# Editing a minibinder against a CRAL-TRIO domain

The surface this binder covers is largely helical and rich in nonpolar side chains, with loops and a little β-strand alongside. It belongs to a CRAL-TRIO domain-containing protein from Etheostoma spectabile. All structures and binding effects described here are computed, not measured.

Target sequence: MQVIRPYLRVITHGGYYGEGLNAIIVFSACYLPDSSCPDYHYIMENLFLFVVSSLEMLVAEDYLIIYMNGATPRSKMPGISWLKKCYQMIDRRLRKNLKSLVIAHPTWFIRTVLAISRPFISVKFMSKIQYVHSLDELAEIVSMEQVHVPECVVQ

Starting minibinder, 90 residues: MKKMSKKDKKKEKKFLKALKKFLKKFRKSLERKKKNGDGGSEDEVLSALADLASASSSDGFFLFFIIFFFFFDGFRDLLSELLFEKFKNQ

Each round edits the best design so far, called the parent, and is compared with it. The starting design has no reliably predicted placement on the target.

## Round 1: Arg27Leu

Leucine replaces binder Arg27, a first-helix residue with no assignable contacts. The edit is expected to reduce affinity and is dropped. The binder's placement remains uncertain, so no contact can explain the result.

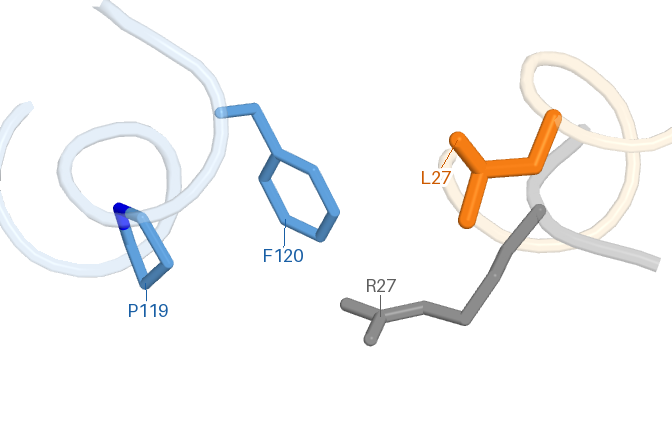
Arg27Leu with target Pro119 and Phe120, showing the old side chain in gray, the new one in orange and target residues in blue. These views use one predicted model apiece and draw its polar contacts as dashes; the discussion ignores those that don't recur across predictions.

## Round 2: Ser54Gln

Binder Ser54, in the second helix, also lacks known partners, and becomes the longer, polar glutamine. The modelled interface deteriorates, so serine stays. With no dependable complex to inspect, the cause is unknown.

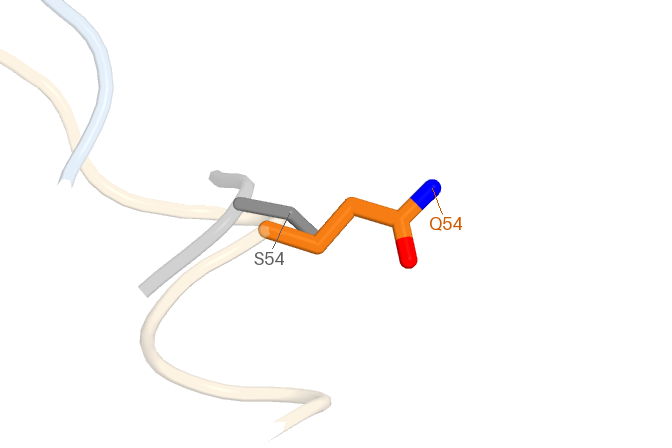
Ser54Gln, with no target residue near enough to draw.

## Round 3: Arg27Met

Binder Arg27, still without defined contacts, is exchanged for flexible methionine. Predicted affinity falls, the placement stays unresolved, and the parent is retained. Both nonpolar replacements fare worse than arginine, hinting that its charge may be useful.

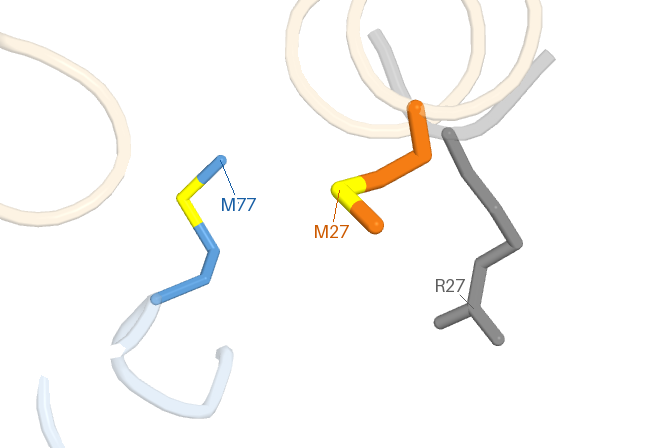
Arg27Met with target Met77, the old binder overlaid on the new pose.

## Round 4: Phe72Asp

Aspartate replaces binder Phe72, a loop residue following a long hydrophobic stretch, with no established contacts. The modelled interface improves greatly, and this design becomes the parent.

The binder now has a credible placement, in which the backbone of Asp72 hydrogen-bonds to the backbone of target Phe120. That bond needs no carboxylate, so the side chain's benefit is probably indirect. Aspartate suits turns and tolerates water, and may help the loop settle into one arrangement.

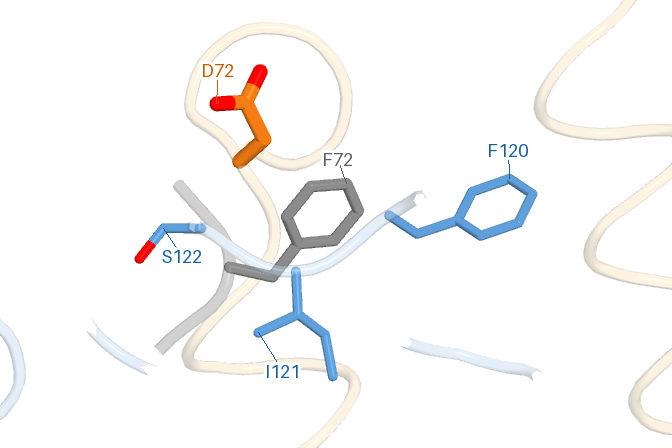
Phe72Asp with target Phe120, Ile121 and Ser122, the old binder overlaid on the new pose.

## Round 5: Phe75Tyr

Binder Phe75, in the fourth helix, rests against target Phe120, and tyrosine adds a hydroxyl to its ring. Expected affinity is essentially unchanged, and the edit is not kept. Tyr75 preserves the aromatic contact, although packing is lost elsewhere against target Phe48, Leu101 and Val113.

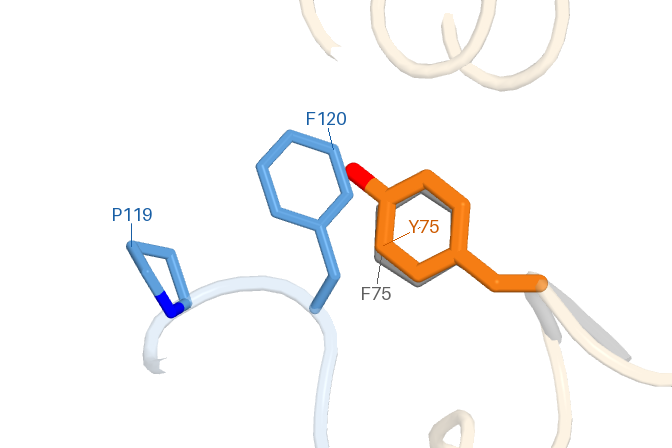
Phe75Tyr beside target Pro119 and Phe120.

## Round 6: Phe70Asn

In the binder's loop, Phe70 lies against target Arg95, Leu98 and Phe125 and shares a backbone hydrogen bond with target Ser122. Changing it to asparagine is expected to enhance affinity, and the edit joins Phe72Asp in the parent.

Asn70 keeps the Ser122 bond and the Phe125 contact but gives up Arg95 and Leu98, while binder Leu19 leaves target Ile116. Lost contacts hardly explain a gain. Perhaps asparagine, which readily adopts turn geometries, suits this loop better than a bulky ring.

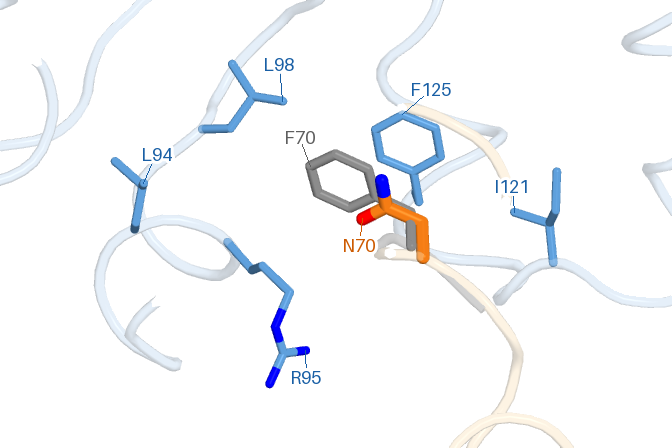
Phe70Asn among target Leu94, Arg95, Leu98, Ile121 and Phe125.

## Round 7: Leu83Met

The binder's fourth-helix Leu83 touches the target's own Leu83 and Tyr87. With methionine in its place, the modelled interface deteriorates, and the parent stands.

Met83 trades those partners for target Lys84. Among other gains and losses, binder Phe61 gives up its hydrogen bond to target Ser75. Branched leucine plausibly fits this nonpolar patch better than a flexible, unbranched chain.

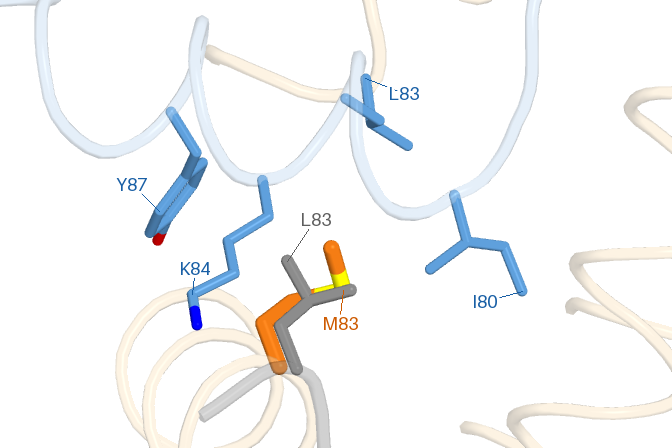
Binder edit Leu83Met with target Ile80, Leu83, Lys84 and Tyr87.

## Round 8: Asp59Asn

Binder loop residue Asp59 hydrogen-bonds to target Tyr67 and touches Ile110. Asparagine keeps the shape but removes the charge. The modelled interface holds steady, and aspartate is retained. Asn59 preserves both contacts and adds a hydrogen bond to target Asn69, suggesting that hydrogen bonding matters more here than charge.

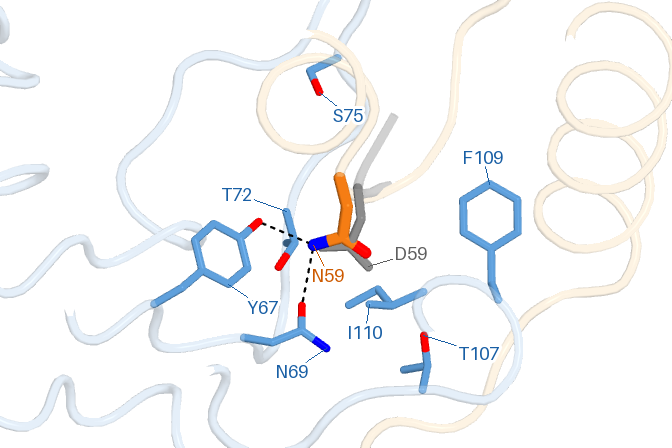
Asp59Asn amid target Tyr67, Asn69, Thr72, Ser75, Thr107, Phe109 and Ile110.

## Round 9: Lys2Pro

Near the binder's N-terminus, Lys2 only grazes target Gln155. Substituting proline makes no appreciable difference to predicted affinity, so the parent stays. Pro2 has no persistent partner, consistent with a tail that contributes little.

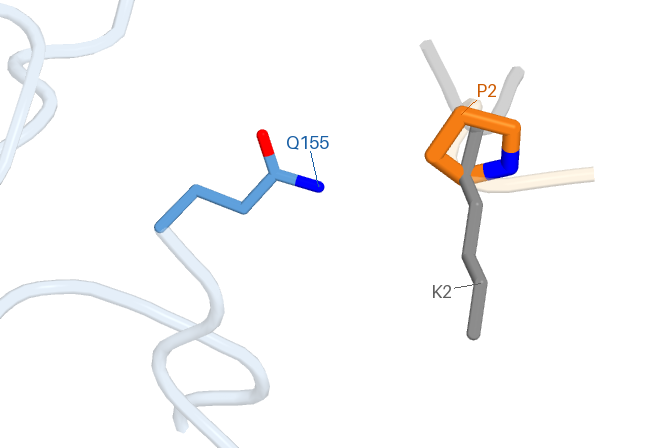
Lys2Pro near target Gln155.

## Round 10: Phe75Tyr

Tyrosine again replaces binder Phe75, which touches target Phe120, this time in a parent carrying Asn70. The modelled interface is about as good as before, and the edit is set aside. Tyr75 still meets Phe120, so the ring seems to supply the contact while the hydroxyl is merely tolerated.

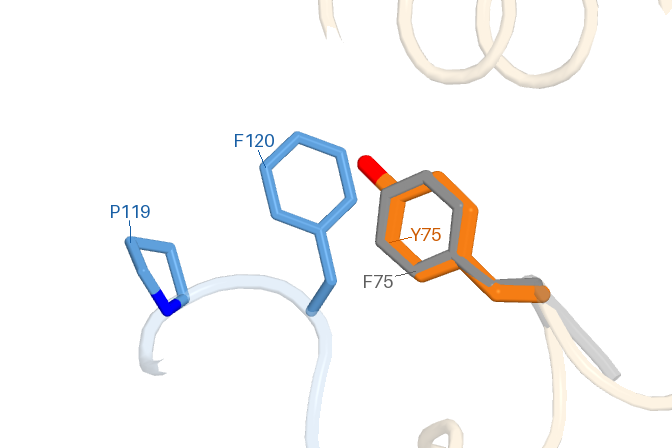
Phe75Tyr in the Asn70 parent, with target Pro119 and Phe120.

## Round 11: Phe71Leu

Binder loop residue Phe71, another partner of target Phe120, becomes the smaller leucine. Expected affinity stays level, and phenylalanine is kept. Leu71 maintains the contact, and binder Phe26 now reaches Phe120 too. A nonpolar side chain apparently suffices at position 71, aromatic or not.

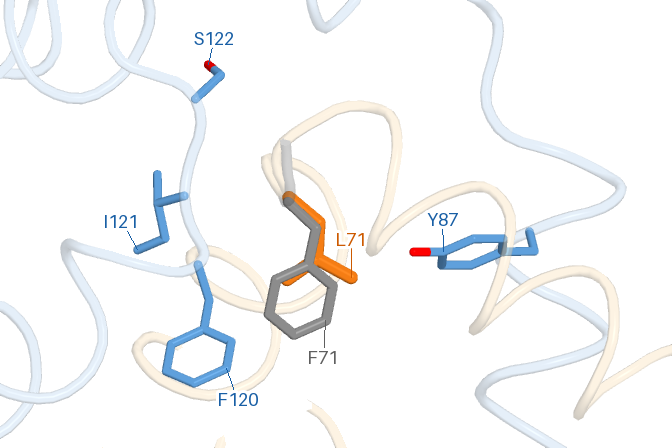
Phe71Leu with target Tyr87, Phe120, Ile121 and Ser122.

## Round 12: Ser54Ala

Binder Ser54 just brushes target Lys76, and alanine removes its hydroxyl. This is expected to reduce affinity and is not carried forward.

Ala54 has no lasting contact. Binder Phe65 gains target Trp82 and Cys86, but binder Asp59 loses its bond to target Tyr67, and binder Phe69 leaves target Leu83. Since glutamine also fared worse, though in the starting design, a small polar residue may best support the nearby structure.

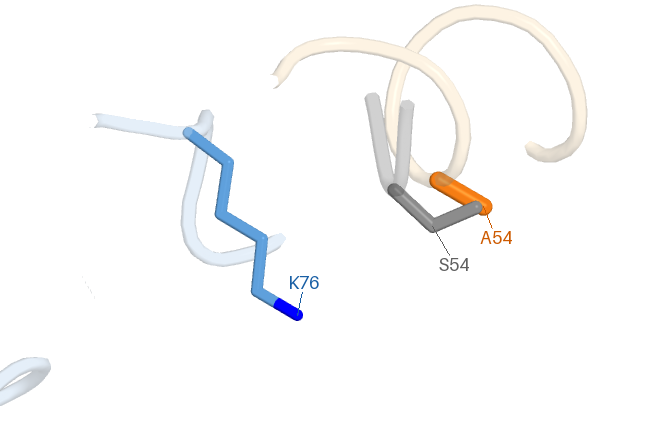
Ser54Ala beside target Lys76.

## Round 13: Phe84Trp

In the binder's fourth helix, Phe84 lies across target Lys84, Tyr87 and Gln88. When it is enlarged to tryptophan, the modelled interface deteriorates, leaving the parent in place.

Trp84 keeps only Lys84. Farther away, hydrogen bonds from binder Ser57 and Phe61 to target Ser75 disappear, as does the bond from Asp59 to target Tyr67. The larger ring may shift the binder in a way that new packing elsewhere cannot repay.

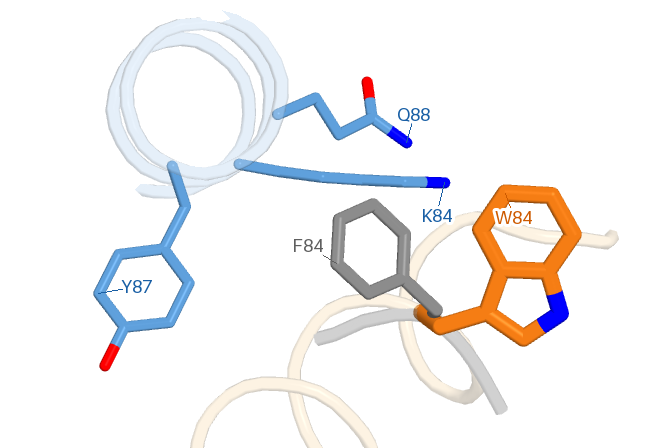
Binder edit Phe84Trp with target Lys84, Tyr87 and Gln88.

## Round 14: Leu23Met

Binder Leu23, in the first helix, nestles against target Ile116 and Phe120, and is changed to methionine. Predicted affinity drops, so leucine stays.

Met23 retains Phe120 but exchanges Ile116 for Ser117. Among other changes, binder Asp59 switches its hydrogen bond from target Tyr67 to Thr72, and binder Phe15 leaves target Val113. As at binder position 83, leucine's compact shape may seat the helix better.

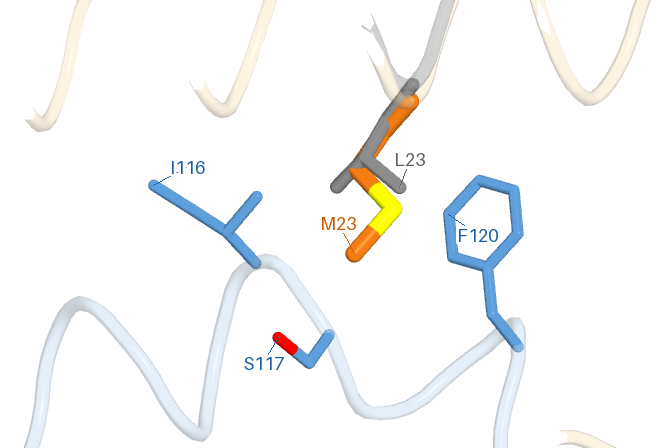
Leu23Met with target Ile116, Ser117 and Phe120.

## Round 15: Ala53Met

Methionine lengthens binder Ala53, a second-helix residue touching target Met77. The modelled interface neither improves nor deteriorates appreciably, and the edit is not adopted.

Met53 keeps Met77, adds a backbone hydrogen bond with it, and reaches target Gly79, Ile80 and Leu83. There seems to be room here, but the cost of ordering a flexible side chain may offset the extra contact.

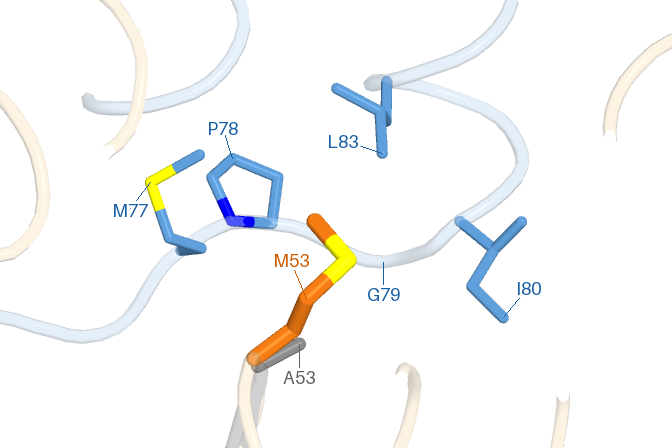
Ala53Met with target Met77, Pro78, Gly79, Ile80 and Leu83.

## Round 16: Asn70Ser

Binder Asn70, which touches target Phe125 and shares a backbone hydrogen bond with Ser122, is shortened to serine. The edit is expected to reduce affinity sharply and is discarded.

Ser70 keeps both interactions and adds target Ile121, so local contacts do not explain the drop. Elsewhere, binder Asp59 trades target Tyr67 for Thr107, and packing against target Leu101 and Val113 is lost. With both phenylalanine and serine faring worse, asparagine's particular shape and amide, rather than polarity alone, may organize this loop.

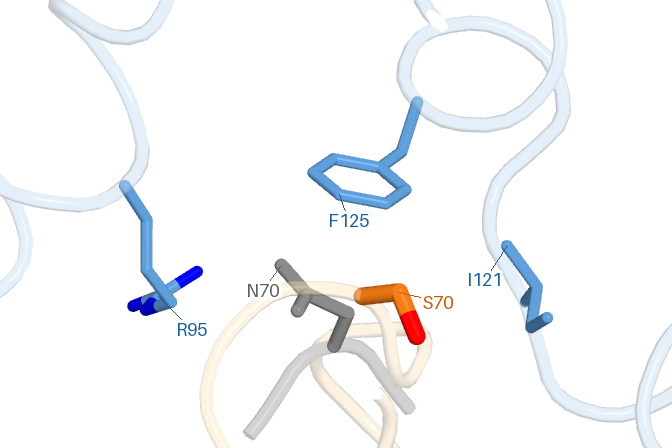
Asn70Ser with target Arg95, Ile121 and Phe125.

## Round 17: Lys7Glu

Binder Lys7, in the first helix, sits near the similarly charged target Arg74, and glutamate reverses its charge. Predicted affinity hardly moves, and the parent is kept. Glu7 only skims Arg74 and forms no salt bridge. Water probably screens these charges, making the original repulsion mild.

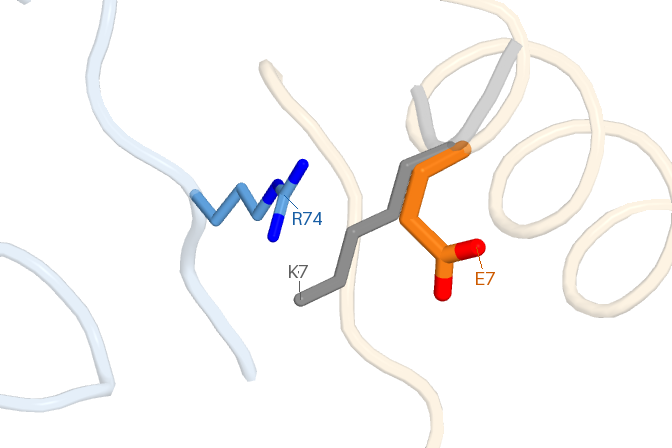
Lys7Glu near target Arg74.

## What this target wants from a binder

The best design is Phe70Asn + Phe72Asp, with a confidently predicted interface that is far better than the start.

Final sequence: MKKMSKKDKKKEKKFLKALKKFLKKFRKSLERKKKNGDGGSEDEVLSALADLASASSSDGFFLFFIIFFNFDDGFRDLLSELLFEKFKNQ

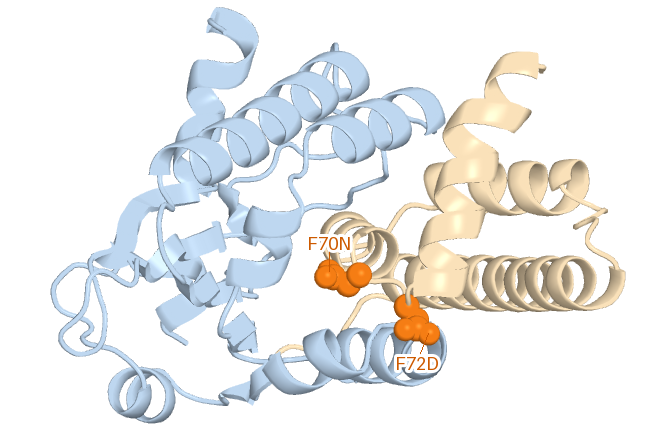
The final complex, with the target in pale blue, the binder in pale orange and the side chains that differ from the start as orange spheres.

The predictions favor broad nonpolar packing. Binder Phe15, Leu16, Leu19 and Leu23 cover the target's helical surface from Trp108 to Phe120. Binder Phe61 through Phe69 reach target Phe48, Trp82, Leu83, Ile90 and Leu101, though these binder positions were never edited. Binder Leu83 and Phe84 meet target Tyr87. Around target Phe120, leucine or phenylalanine serves at binder position 71, and phenylalanine or tyrosine at 75.

In the adjoining loop, the predictions favor asparagine at 70 and aspartate at 72, whose backbones bond to target Ser122 and Phe120. They also favor serine at 54 and either aspartate or asparagine at 59 to hydrogen-bond with target Tyr67, a bond missing from several poorer designs.

The predictions argue against methionine at binder positions 23 and 83, tryptophan at 84, serine at 70 and, judging from the starting design alone, leucine or methionine at 27. Extra contact at 53 and charge reversal at 7 bring no expected gain.